Client: A phenylalanine in one of the target's loops lies against both CDR1 and CDR3 of my nanobody. The target is a nucleotidyl transferase of the AbiEii/AbiGii toxin family, from the Patescibacteria group.

Target sequence: MDLVSLLKIVKRRLDKSSISYMVSGGIAVSFWGFPRTTHDINIVIEAEEKDKNKIIKLFEKDFYISDEAVEEAIKNRFTFNVIDNKSGLKIDFWLIKRDAFGKSEFSRKIRRKMFCENIYIISPEDLILCRLIGFEETKSDRLLQDAKSILQTSKVNMDYVKNWAEKQGTLEILNKLLK

Starting nanobody: QVQLVESGGGLVQAGGSLRLSCAASGRYFRKMAMGWFRQAPGKEREIVGAIRYDGSKTYYADSVRGRVTISRDYAQNTVYLQMNSLKPEDTAVYYCAAATSLANFKKSIFFTNFYWGQGTQVTVSS

In silico complex, binder last:
Amino acid sequence: MDLVSLLKIVKRRLDKSSISYMVSGGIAVSFWGFPRTTHDINIVIEAEEKDKNKIIKLFEKDFYISDEAVEEAIKNRFTFNVIDNKSGLKIDFWLIKRDAFGKSEFSRKIRRKMFCENIYIISPEDLILCRLIGFEETKSDRLLQDAKSILQTSKVNMDYVKNWAEKQGTLEILNKLLK
Amino acid sequence: QVQLVESGGGLVQAGGSLRLSCAASGRYFRKMAMGWFRQAPGKEREIVGAIRYDGSKTYYADSVRGRVTISRDYAQNTVYLQMNSLKPEDTAVYYCAAATSLANFKKSIFFTNFYWGQGTQVTVSS
């Protein structure tokens, strides 16, 4: 099984549930920017404590999933992973942050046809912003190059991006990418 | 998303003690469980122990229980492995690891669940 096949399985299971989602990470970078190799799937979900058992049952038969990890991720608005037992491929599920940016970003998710499926994906603007925040924290050149590739490849609402970058303290880095 | 650098390895006599350090950096280290694995020559990498993101729980493998202590210093972003009563069979490369939950250290067989340091050699002479 490959990443595309795994993504289709996971998104179809999420579609059948009451759990809202959007694809982010390297798959989203390949969609909005320059395509590049990625080794795992990153999906942002909206979930509360009451959704824990539903999430576990969605994957427990054919995936590695930990009850404790899911519970902690929901409580801390963080991440848990799910691993396909046959392939060892990893899905990272991220909980929506409860701050203004997290709410805005999830509300702005975009439905697009990818891999012959209709998939919710992070907006290009919000993906740029996520990459800039990550660059400020880690100084990973990959994250900066991801933001640059999206800026070069997709039409974006620059007023929106600059407004959030200012609030997030990433405007200086953004301006360097635009030069 | 997290960078891990181990230090403190070296040569020590049997019965001695050693403290390994793991300096962590990156966006999410304060929300992650942290722990240690080791790998002796010709053997598979095995868990030594781990500590929950908030320090409230620890887990230790049976082979080292009672001889090791894991702690973390949030001000220094560092995780420690204190090893006492060292034996020649403790000779291994020791790896710092991070995961999203302590449960991953206890039950996961997938090393892709972890972020890894480069390792530090511990050699226990008889």
């Amino acid at each position: 099984m490959d990443l595309v096949s795994l993504l289709k399985i996971v998104k179809r299971r999420l579609d059948k549930s009451s759990i809202s989602y959007m694809v982010s990470g390297g798959i989203a970078v390949s969609f909005w920017g320059f395509p590049r190799t990625t080794h795992d799937i990153n999906i942002v979900i909206e979930a509360e404590e009451k959704d824990k058992n539903k999430i576990i049952k969605l994957f427990e038969k054919d995936f590695y999933i930990s009850d404790e990890a899911v519970e902690e991720a929901i409580k801390n608005r963080f991440t848990f992973n799910v691993i396909d037992n046959k392939s060892g491929l990893k899905i990272d599920f991220w909980l929506i942050k409860r701050d203004a940016f997290g709410k805005s970003e999830f509300s702005r998710k975009i439905r697009r046809k990818m891999f012959c499926e209709n998939i919710y994906i992070i907006s290009p603007e919000d993906l740029i912003l996520c990459r800039l925040i990550g660059f400020e924290e880690t100084k990973s050149d990959r994250l900066l190059q991801d933001a640059k590739s999206i800026l070069q490849t997709s039409k974006v609402n620059m007023d929106y991006v600059k407004n959030w970058a200012e609030k997030q303290g990433t405007l200086e880095i953004l301006n360097k990418l635009l030069k | 998303q997290v960078q891990l650098v181990e230090s403190g390895g070296g040569l020590v006599q049997a019965g001695g003690s050693l403290r390994l350090s793991c300096a962590a950096s990156g966006r999410y280290f304060r929300k992650m469980a942290m722990g240690w694995f080791r790998q002796a020559p010709g053997k598979e990498r095995e868990i030594v122990g781990a500590i929950r993101y908030d320090g409230s729980k620890t887990y230790y493998a049976d082979s080292v229980r009672g001889r090791v202590t894991i702690s973390r210093d949030y001000a220094q972003n560092t995780v420690y492995l204190q090893m006492n009563s060292l034996k020649p069979e403790d000779t291994a490369v020791y790896y710092c690891a991070a995961a999203t939950s302590l449960a991953n250290f206890k039950k996961s067989i997938f090393f892709t669940n972890f972020y890894w340091g480069q390792g530090t050699q511990v050699t226990v002479s008889s």

Consultant: Every structure and every shift in binding here comes from prediction, not measurement. Numbering runs sequentially along each chain, without an antibody scheme. Each variant changes the parent, meaning the best nanobody so far.

Client: What does p.Arg27Leu/p.Ser108Thr do?

Consultant: It scores far below the parent and has no reliable pose. Leucine cannot replace the salt bridge from Arg27 in CDR1 to target Glu137. That seems the likelier cause, since Ser108 in CDR3 only grazes target Tyr64.

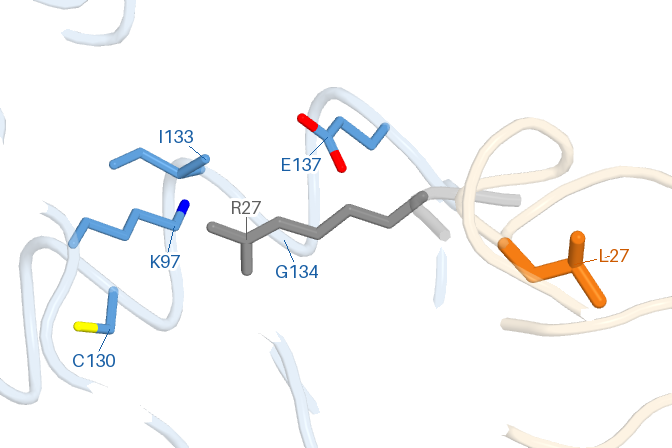
The p.Arg27Leu change is overlaid on the parent's pose near target Lys97 and Glu137, with the old side chain gray, the new orange and target residues blue. Dashes in these pictures mark polar contacts in a single prediction; the discussion ignores those that don't recur across predictions.

Client: And p.Leu102Trp/p.Asn104Tyr, in CDR3?

Consultant: Predicted binding is much stronger, and this becomes the parent. Asn104 simply hydrogen-bonds to target Tyr64, whereas tyrosine rests against target Tyr64, Ser66 and Ala69 and bonds to the backbone of Asn81. A ring with a polar tip plausibly fills this space and anchors itself. Trp102, like the leucine, hardly reaches target Glu72, though its share isn't isolated.

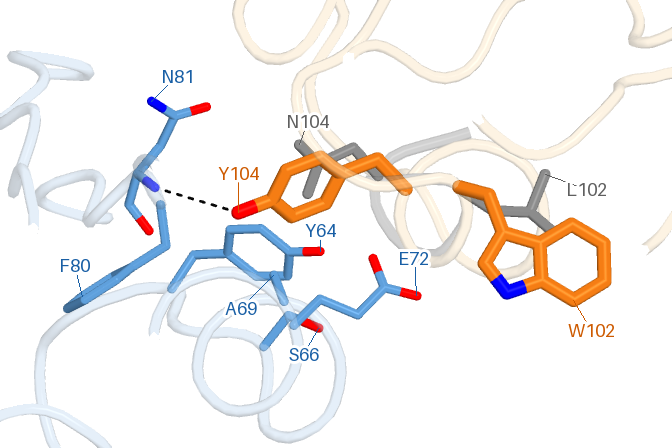
Target Tyr64, Ser66, Ala69, Glu72 and Asn81 surround p.Leu102Trp/p.Asn104Tyr.

Client: How about p.Arg27His/p.Trp102Arg?

Consultant: The predicted effect is strongly negative, with no dependable pose. Histidine is shorter and mostly neutral, so it probably loses the salt bridge to target Glu137. The new charge at binder position 102 may also matter.

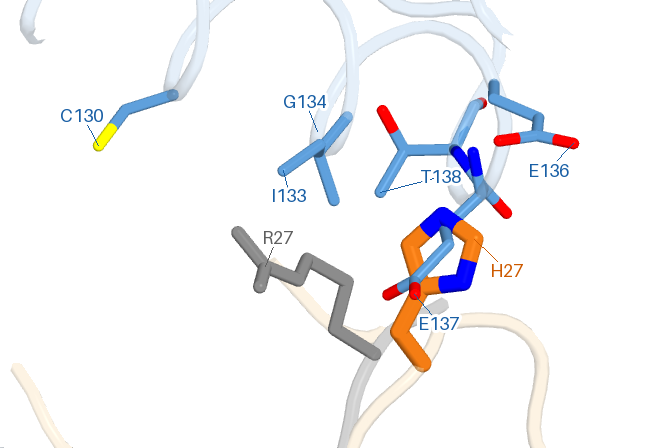
Here p.Arg27His is laid onto the parent's pose beside target Gly134 and Glu137.

Client: What happens with p.Lys31Arg/p.Arg52Lys?

Consultant: It scores level with the parent, which stays. Arg31 still leans on target Phe78 and adds a hydrogen bond to the backbone of Asn76. In CDR2, Lys52 loses arginine's salt bridge to target Glu72. The gain and loss may cancel.

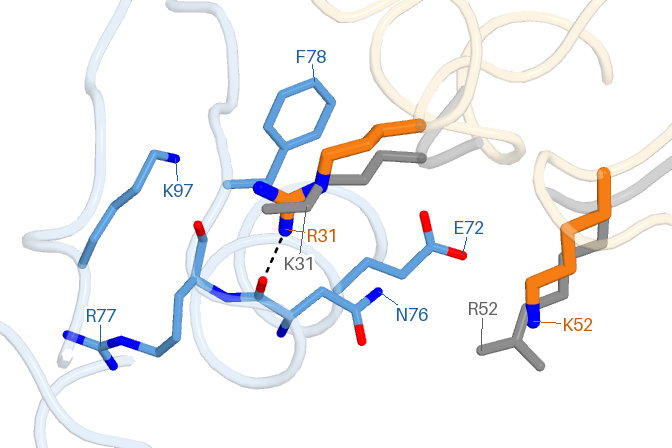
The p.Lys31Arg/p.Arg52Lys changes appear with target Glu72, Asn76 and Phe78.

Client: And p.Tyr28Phe/p.Tyr53Phe?

Consultant: Predicted binding is essentially unchanged, so neither is kept. Phe28 retains the packing against target Phe78 and Trp94, and either ring at binder position 53 merely brushes target Asn76. Both hydroxyls look dispensable here.

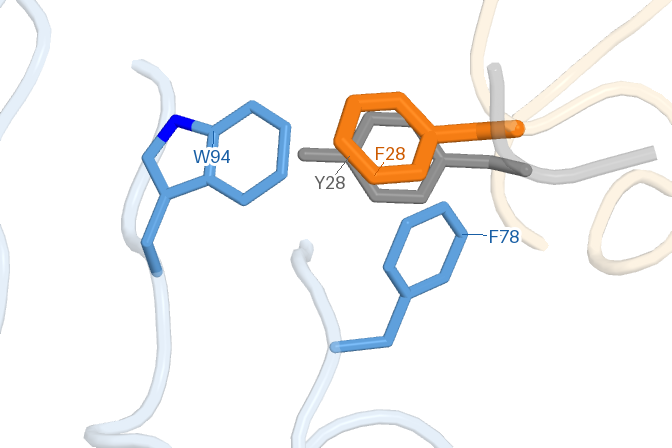
Target Phe78 and Trp94 are drawn beside p.Tyr28Phe.

Client: What of p.Tyr53Gln/p.Asn113Phe?

Consultant: That is predicted to impair binding greatly. Phe113 touches target Tyr64, Asn81 and Ile83 but gives up asparagine's hydrogen bond to Asn81. Gln53 bonds to target Glu72, while binder Arg52 loses its salt bridge there. The new contacts apparently don't repay the polar ones lost.

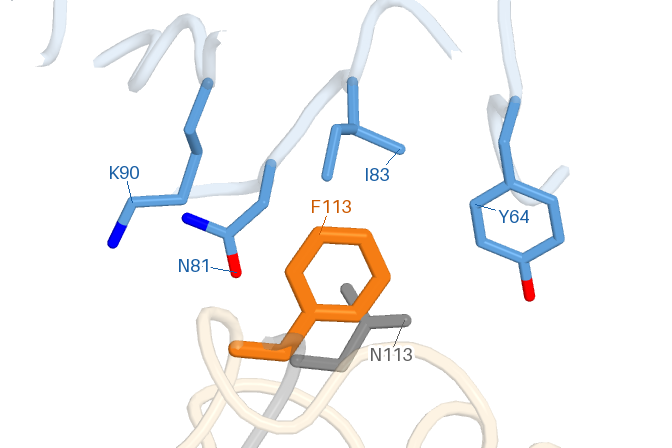
The p.Asn113Phe change is shown with target Tyr64, Asn81, Ile83 and Lys90.

Client: How does p.Tyr104Asn/p.Phe110Leu fare?

Consultant: It scores far below the parent, without a trustworthy pose. Two rings that lie against target Tyr64 disappear, with Phe110 also covering target Ile83. Smaller side chains probably leave this surface poorly filled, though either change could be responsible.

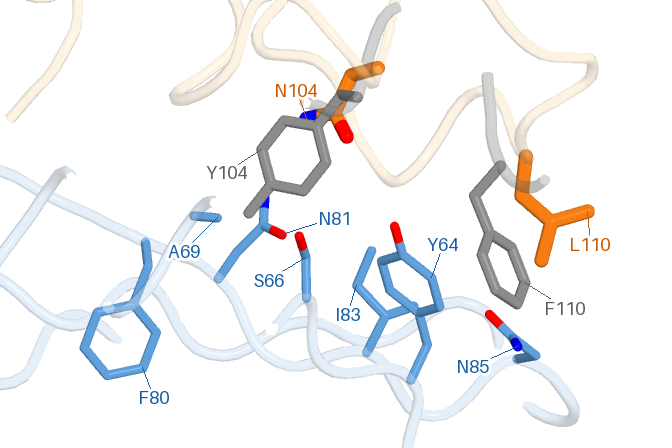
Target Tyr64, Ser66, Asn81 and Ile83 accompany p.Tyr104Asn/p.Phe110Leu.

Client: And p.Gly26Pro/p.Arg52Leu?

Consultant: Predicted binding is weaker. Leu52 loses the salt bridge to target Glu72 and finds no lasting contact instead. Binder position 26 stays at the fringe near target Glu137, although proline might also strain CDR1.

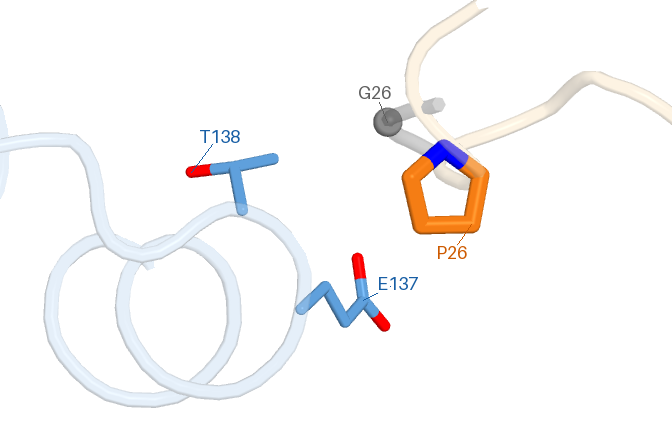
Here p.Gly26Pro appears near target Glu137 and Thr138.

Client: What about p.Arg52Phe/p.Ala103Ser?

Consultant: The predicted effect is negative. Ser103 stays against target Glu68 and gains a hydrogen bond to Ser66, but Phe52 makes no stable contact with the target. Losing the charge opposite target Glu72 is again a reasonable explanation.

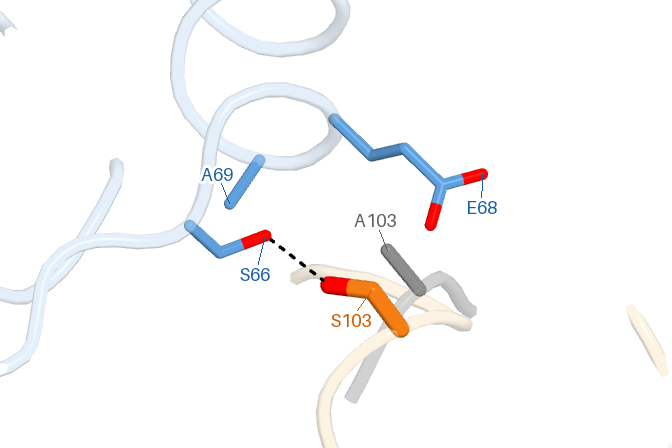
Target Ser66, Glu68 and Ala69 are shown around p.Ala103Ser.

Client: And p.Ile109Phe/p.Thr112Ala, in CDR3?

Consultant: This is predicted to improve binding and becomes the parent. Ala112 settles against target Ile83, which threonine only skims, and binder Lys106 gains a hydrogen bond to target Tyr64. Neither residue at binder position 109 holds a contact at this stage. The loop may sit better, but neither change can be credited alone.

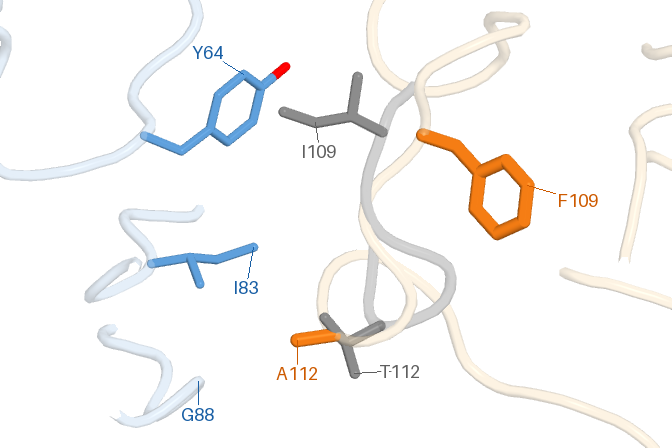
The p.Ile109Phe/p.Thr112Ala changes are drawn with target Tyr64, Ile83 and Gly88.

Client: What does p.Thr100Pro/p.Phe111Leu do?

Consultant: The predicted effect is neutral, and the parent stands. Pro100 lies against target Phe78 and Thr79 as threonine does, while binder position 111 stays off the target either way.

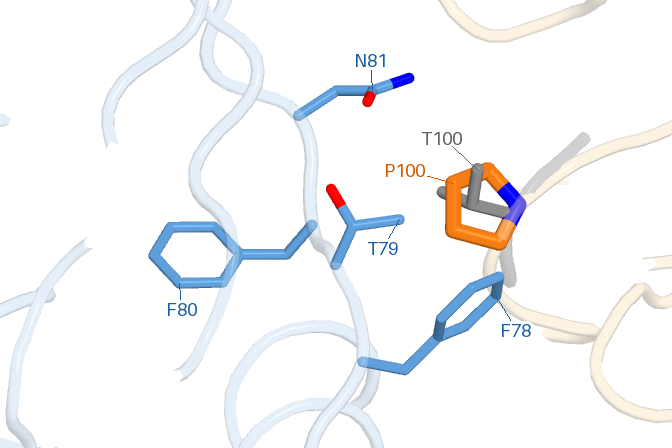
Target Phe78, Thr79 and Asn81 appear beside p.Thr100Pro.

Client: How about p.Ala103Val/p.Tyr104Leu?

Consultant: Predicted binding is much weaker, and the pose is uncertain. Leucine lacks the reach and hydroxyl that let tyrosine bond to the backbone of target Asn81. Branched valine might also crowd target Glu68, where alanine fits.

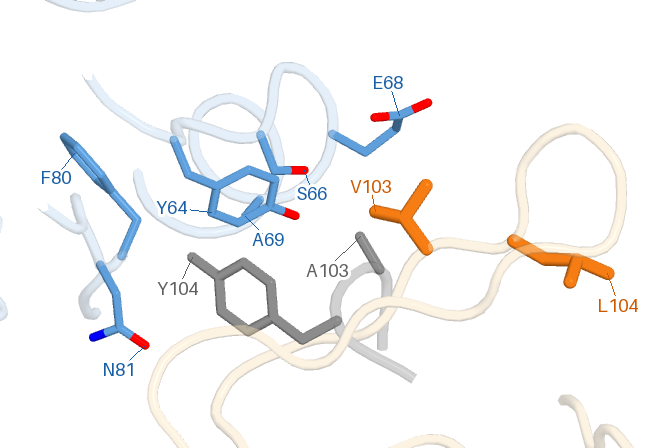
Here p.Ala103Val/p.Tyr104Leu is overlaid on the parent's pose near target Tyr64, Glu68 and Asn81.

Client: And p.Arg27Leu/p.Ala103Tyr?

Consultant: It scores far below the parent. Leu27 touches target Glu137 and Thr138 without a salt bridge, suggesting that packing alone is insufficient there. Tyr103 still meets target Glu68, but its bulk may shift CDR3, whose Lys106 and Asn113 lose their hydrogen bonds to target Tyr64 and Asn81.

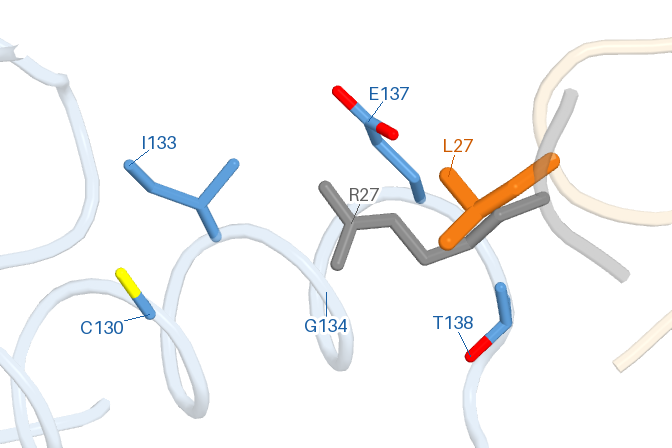
Target Gly134, Glu137 and Thr138 are drawn around p.Arg27Leu.

Client: What happens with p.Arg27Val/p.Ser101Asn?

Consultant: The pair is predicted to impair binding severely. Val27 loses the salt bridge to target Glu137. Asn101 trades serine's hydrogen bond to target Glu72 for bonds to the backbone of Ala69 and Thr79. Binder Tyr28 and Thr100 both leave target Phe78, so the new bonds may come with a poorer overall fit.

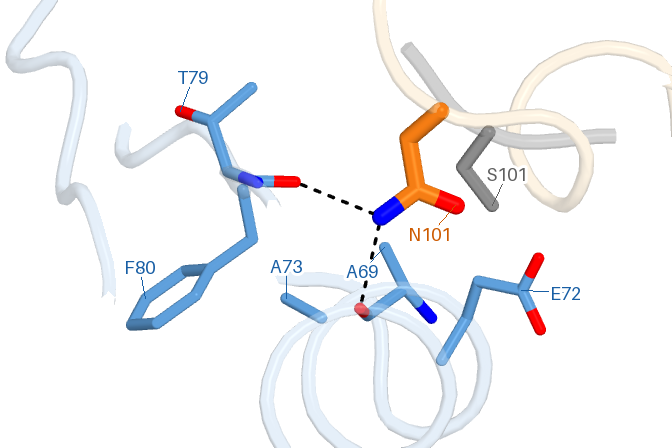
The p.Ser101Asn change appears with target Ala69, Glu72 and Thr79.

Client: And p.Ala33Gly/p.Thr100Pro?

Consultant: This scores above the parent and replaces it. Pro100 keeps target Thr79 but leaves Phe78. In CDR1, Met32 regains target Phe78 and Lys31 bonds to the backbone of target Asn76. Binder position 33 has no lasting contact before or after. Since the earlier proline variant is neutral, glycine may help CDR1 settle, but that variant also carries p.Phe111Leu, which clouds the comparison.

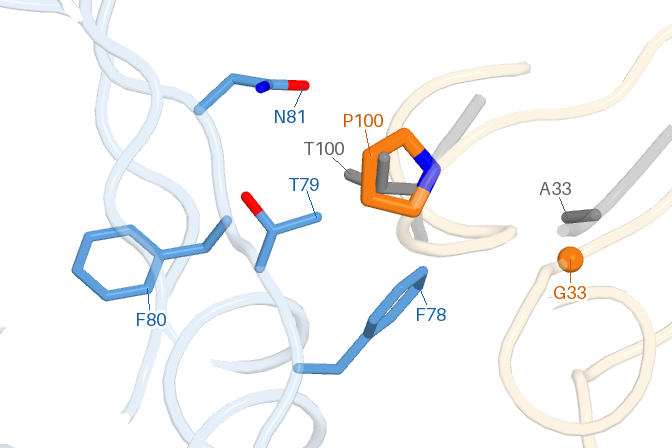
Target Phe78, Thr79 and Asn81 are shown with p.Ala33Gly/p.Thr100Pro.

Client: What of p.Arg52Gln/p.Tyr104Ala?

Consultant: The predicted effect is heavily negative, with no convincing pose. Glutamine has no charge to pair with target Glu72, and alanine cannot span target Tyr64, Ala69 and Asn81. Both losses probably contribute.

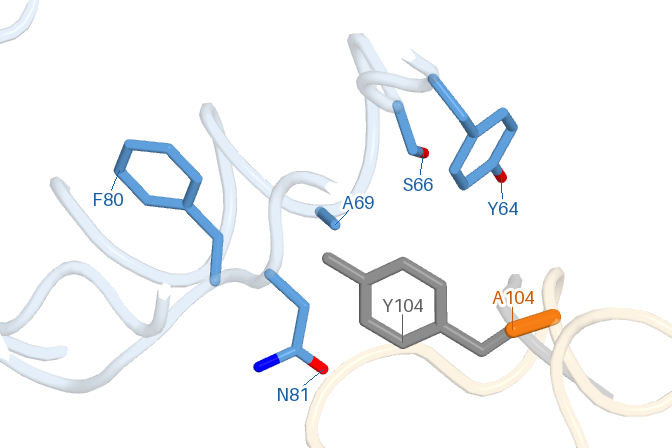
Here p.Tyr104Ala is laid onto the parent's pose beside target Tyr64, Ala69 and Asn81.

Client: How does p.Trp102Leu/p.Tyr104Asn fare?

Consultant: Predicted binding is far weaker. In this parent Trp102 lies against target Glu68 and hydrogen-bonds to it, whereas leucine scarcely reaches it. Asn104 bonds to target Asn81 but lacks tyrosine's packing. Restoring these starting residues suggests that the aromatic pair still matters.

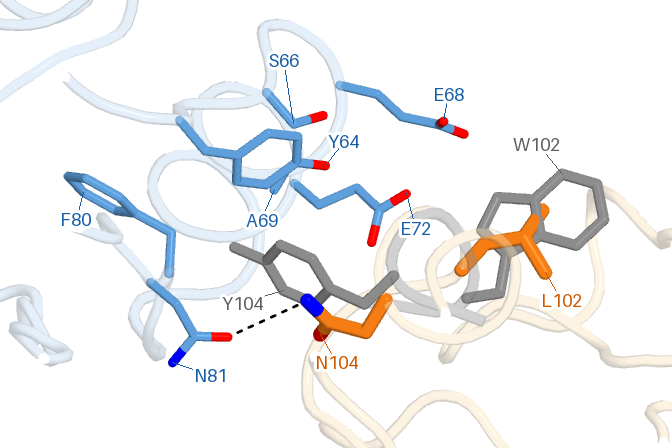
Target Tyr64, Glu68, Ala69 and Asn81 surround p.Trp102Leu/p.Tyr104Asn.

Client: Which design comes out best?

Consultant: The one carrying p.Ala33Gly/p.Thr100Pro/p.Leu102Trp/p.Asn104Tyr/p.Ile109Phe/p.Thr112Ala. It scores far above the start, with a confidently predicted interface.

Its sequence: QVQLVESGGGLVQAGGSLRLSCAASGRYFRKMGMGWFRQAPGKEREIVGAIRYDGSKTYYADSVRGRVTISRDYAQNTVYLQMNSLKPEDTAVYYCAAAPSWAYFKKSFFFANFYWGQGTQVTVSS

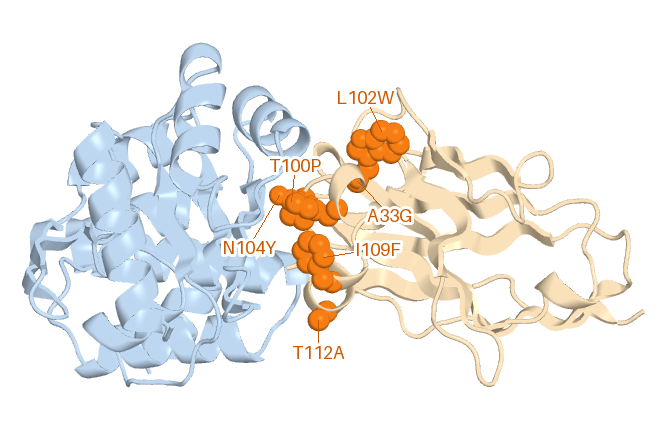
The whole complex shows the target in pale blue and the binder in pale orange, with side chains that differ from the start as orange spheres.

Client: So what does this target want from a binder?

Consultant: The predictions favor an aromatic CDR3. Binder Tyr104 covers target Tyr64 and Ala69 and bonds to the Asn81 backbone, binder Trp102 meets target Glu68, and binder Phe109 and Phe110 end up against target Tyr64 and Ile83. They also favor positive charge opposite the target's glutamates, with binder Arg27 at Glu137 and binder Arg52 at Glu72, where lysine may be tolerated. In CDR1, Tyr28, Lys31 and Met32 supply packing around target Phe78, while small residues seem to suit binder positions 33, 101, 103 and 112.

The predictions argue against uncharged residues at binder positions 27 and 52, smaller side chains at 104, and possibly a bulky ring at 113. Because every variant pairs its changes, each single-position preference remains an inference, best supported at 27, 52 and 104.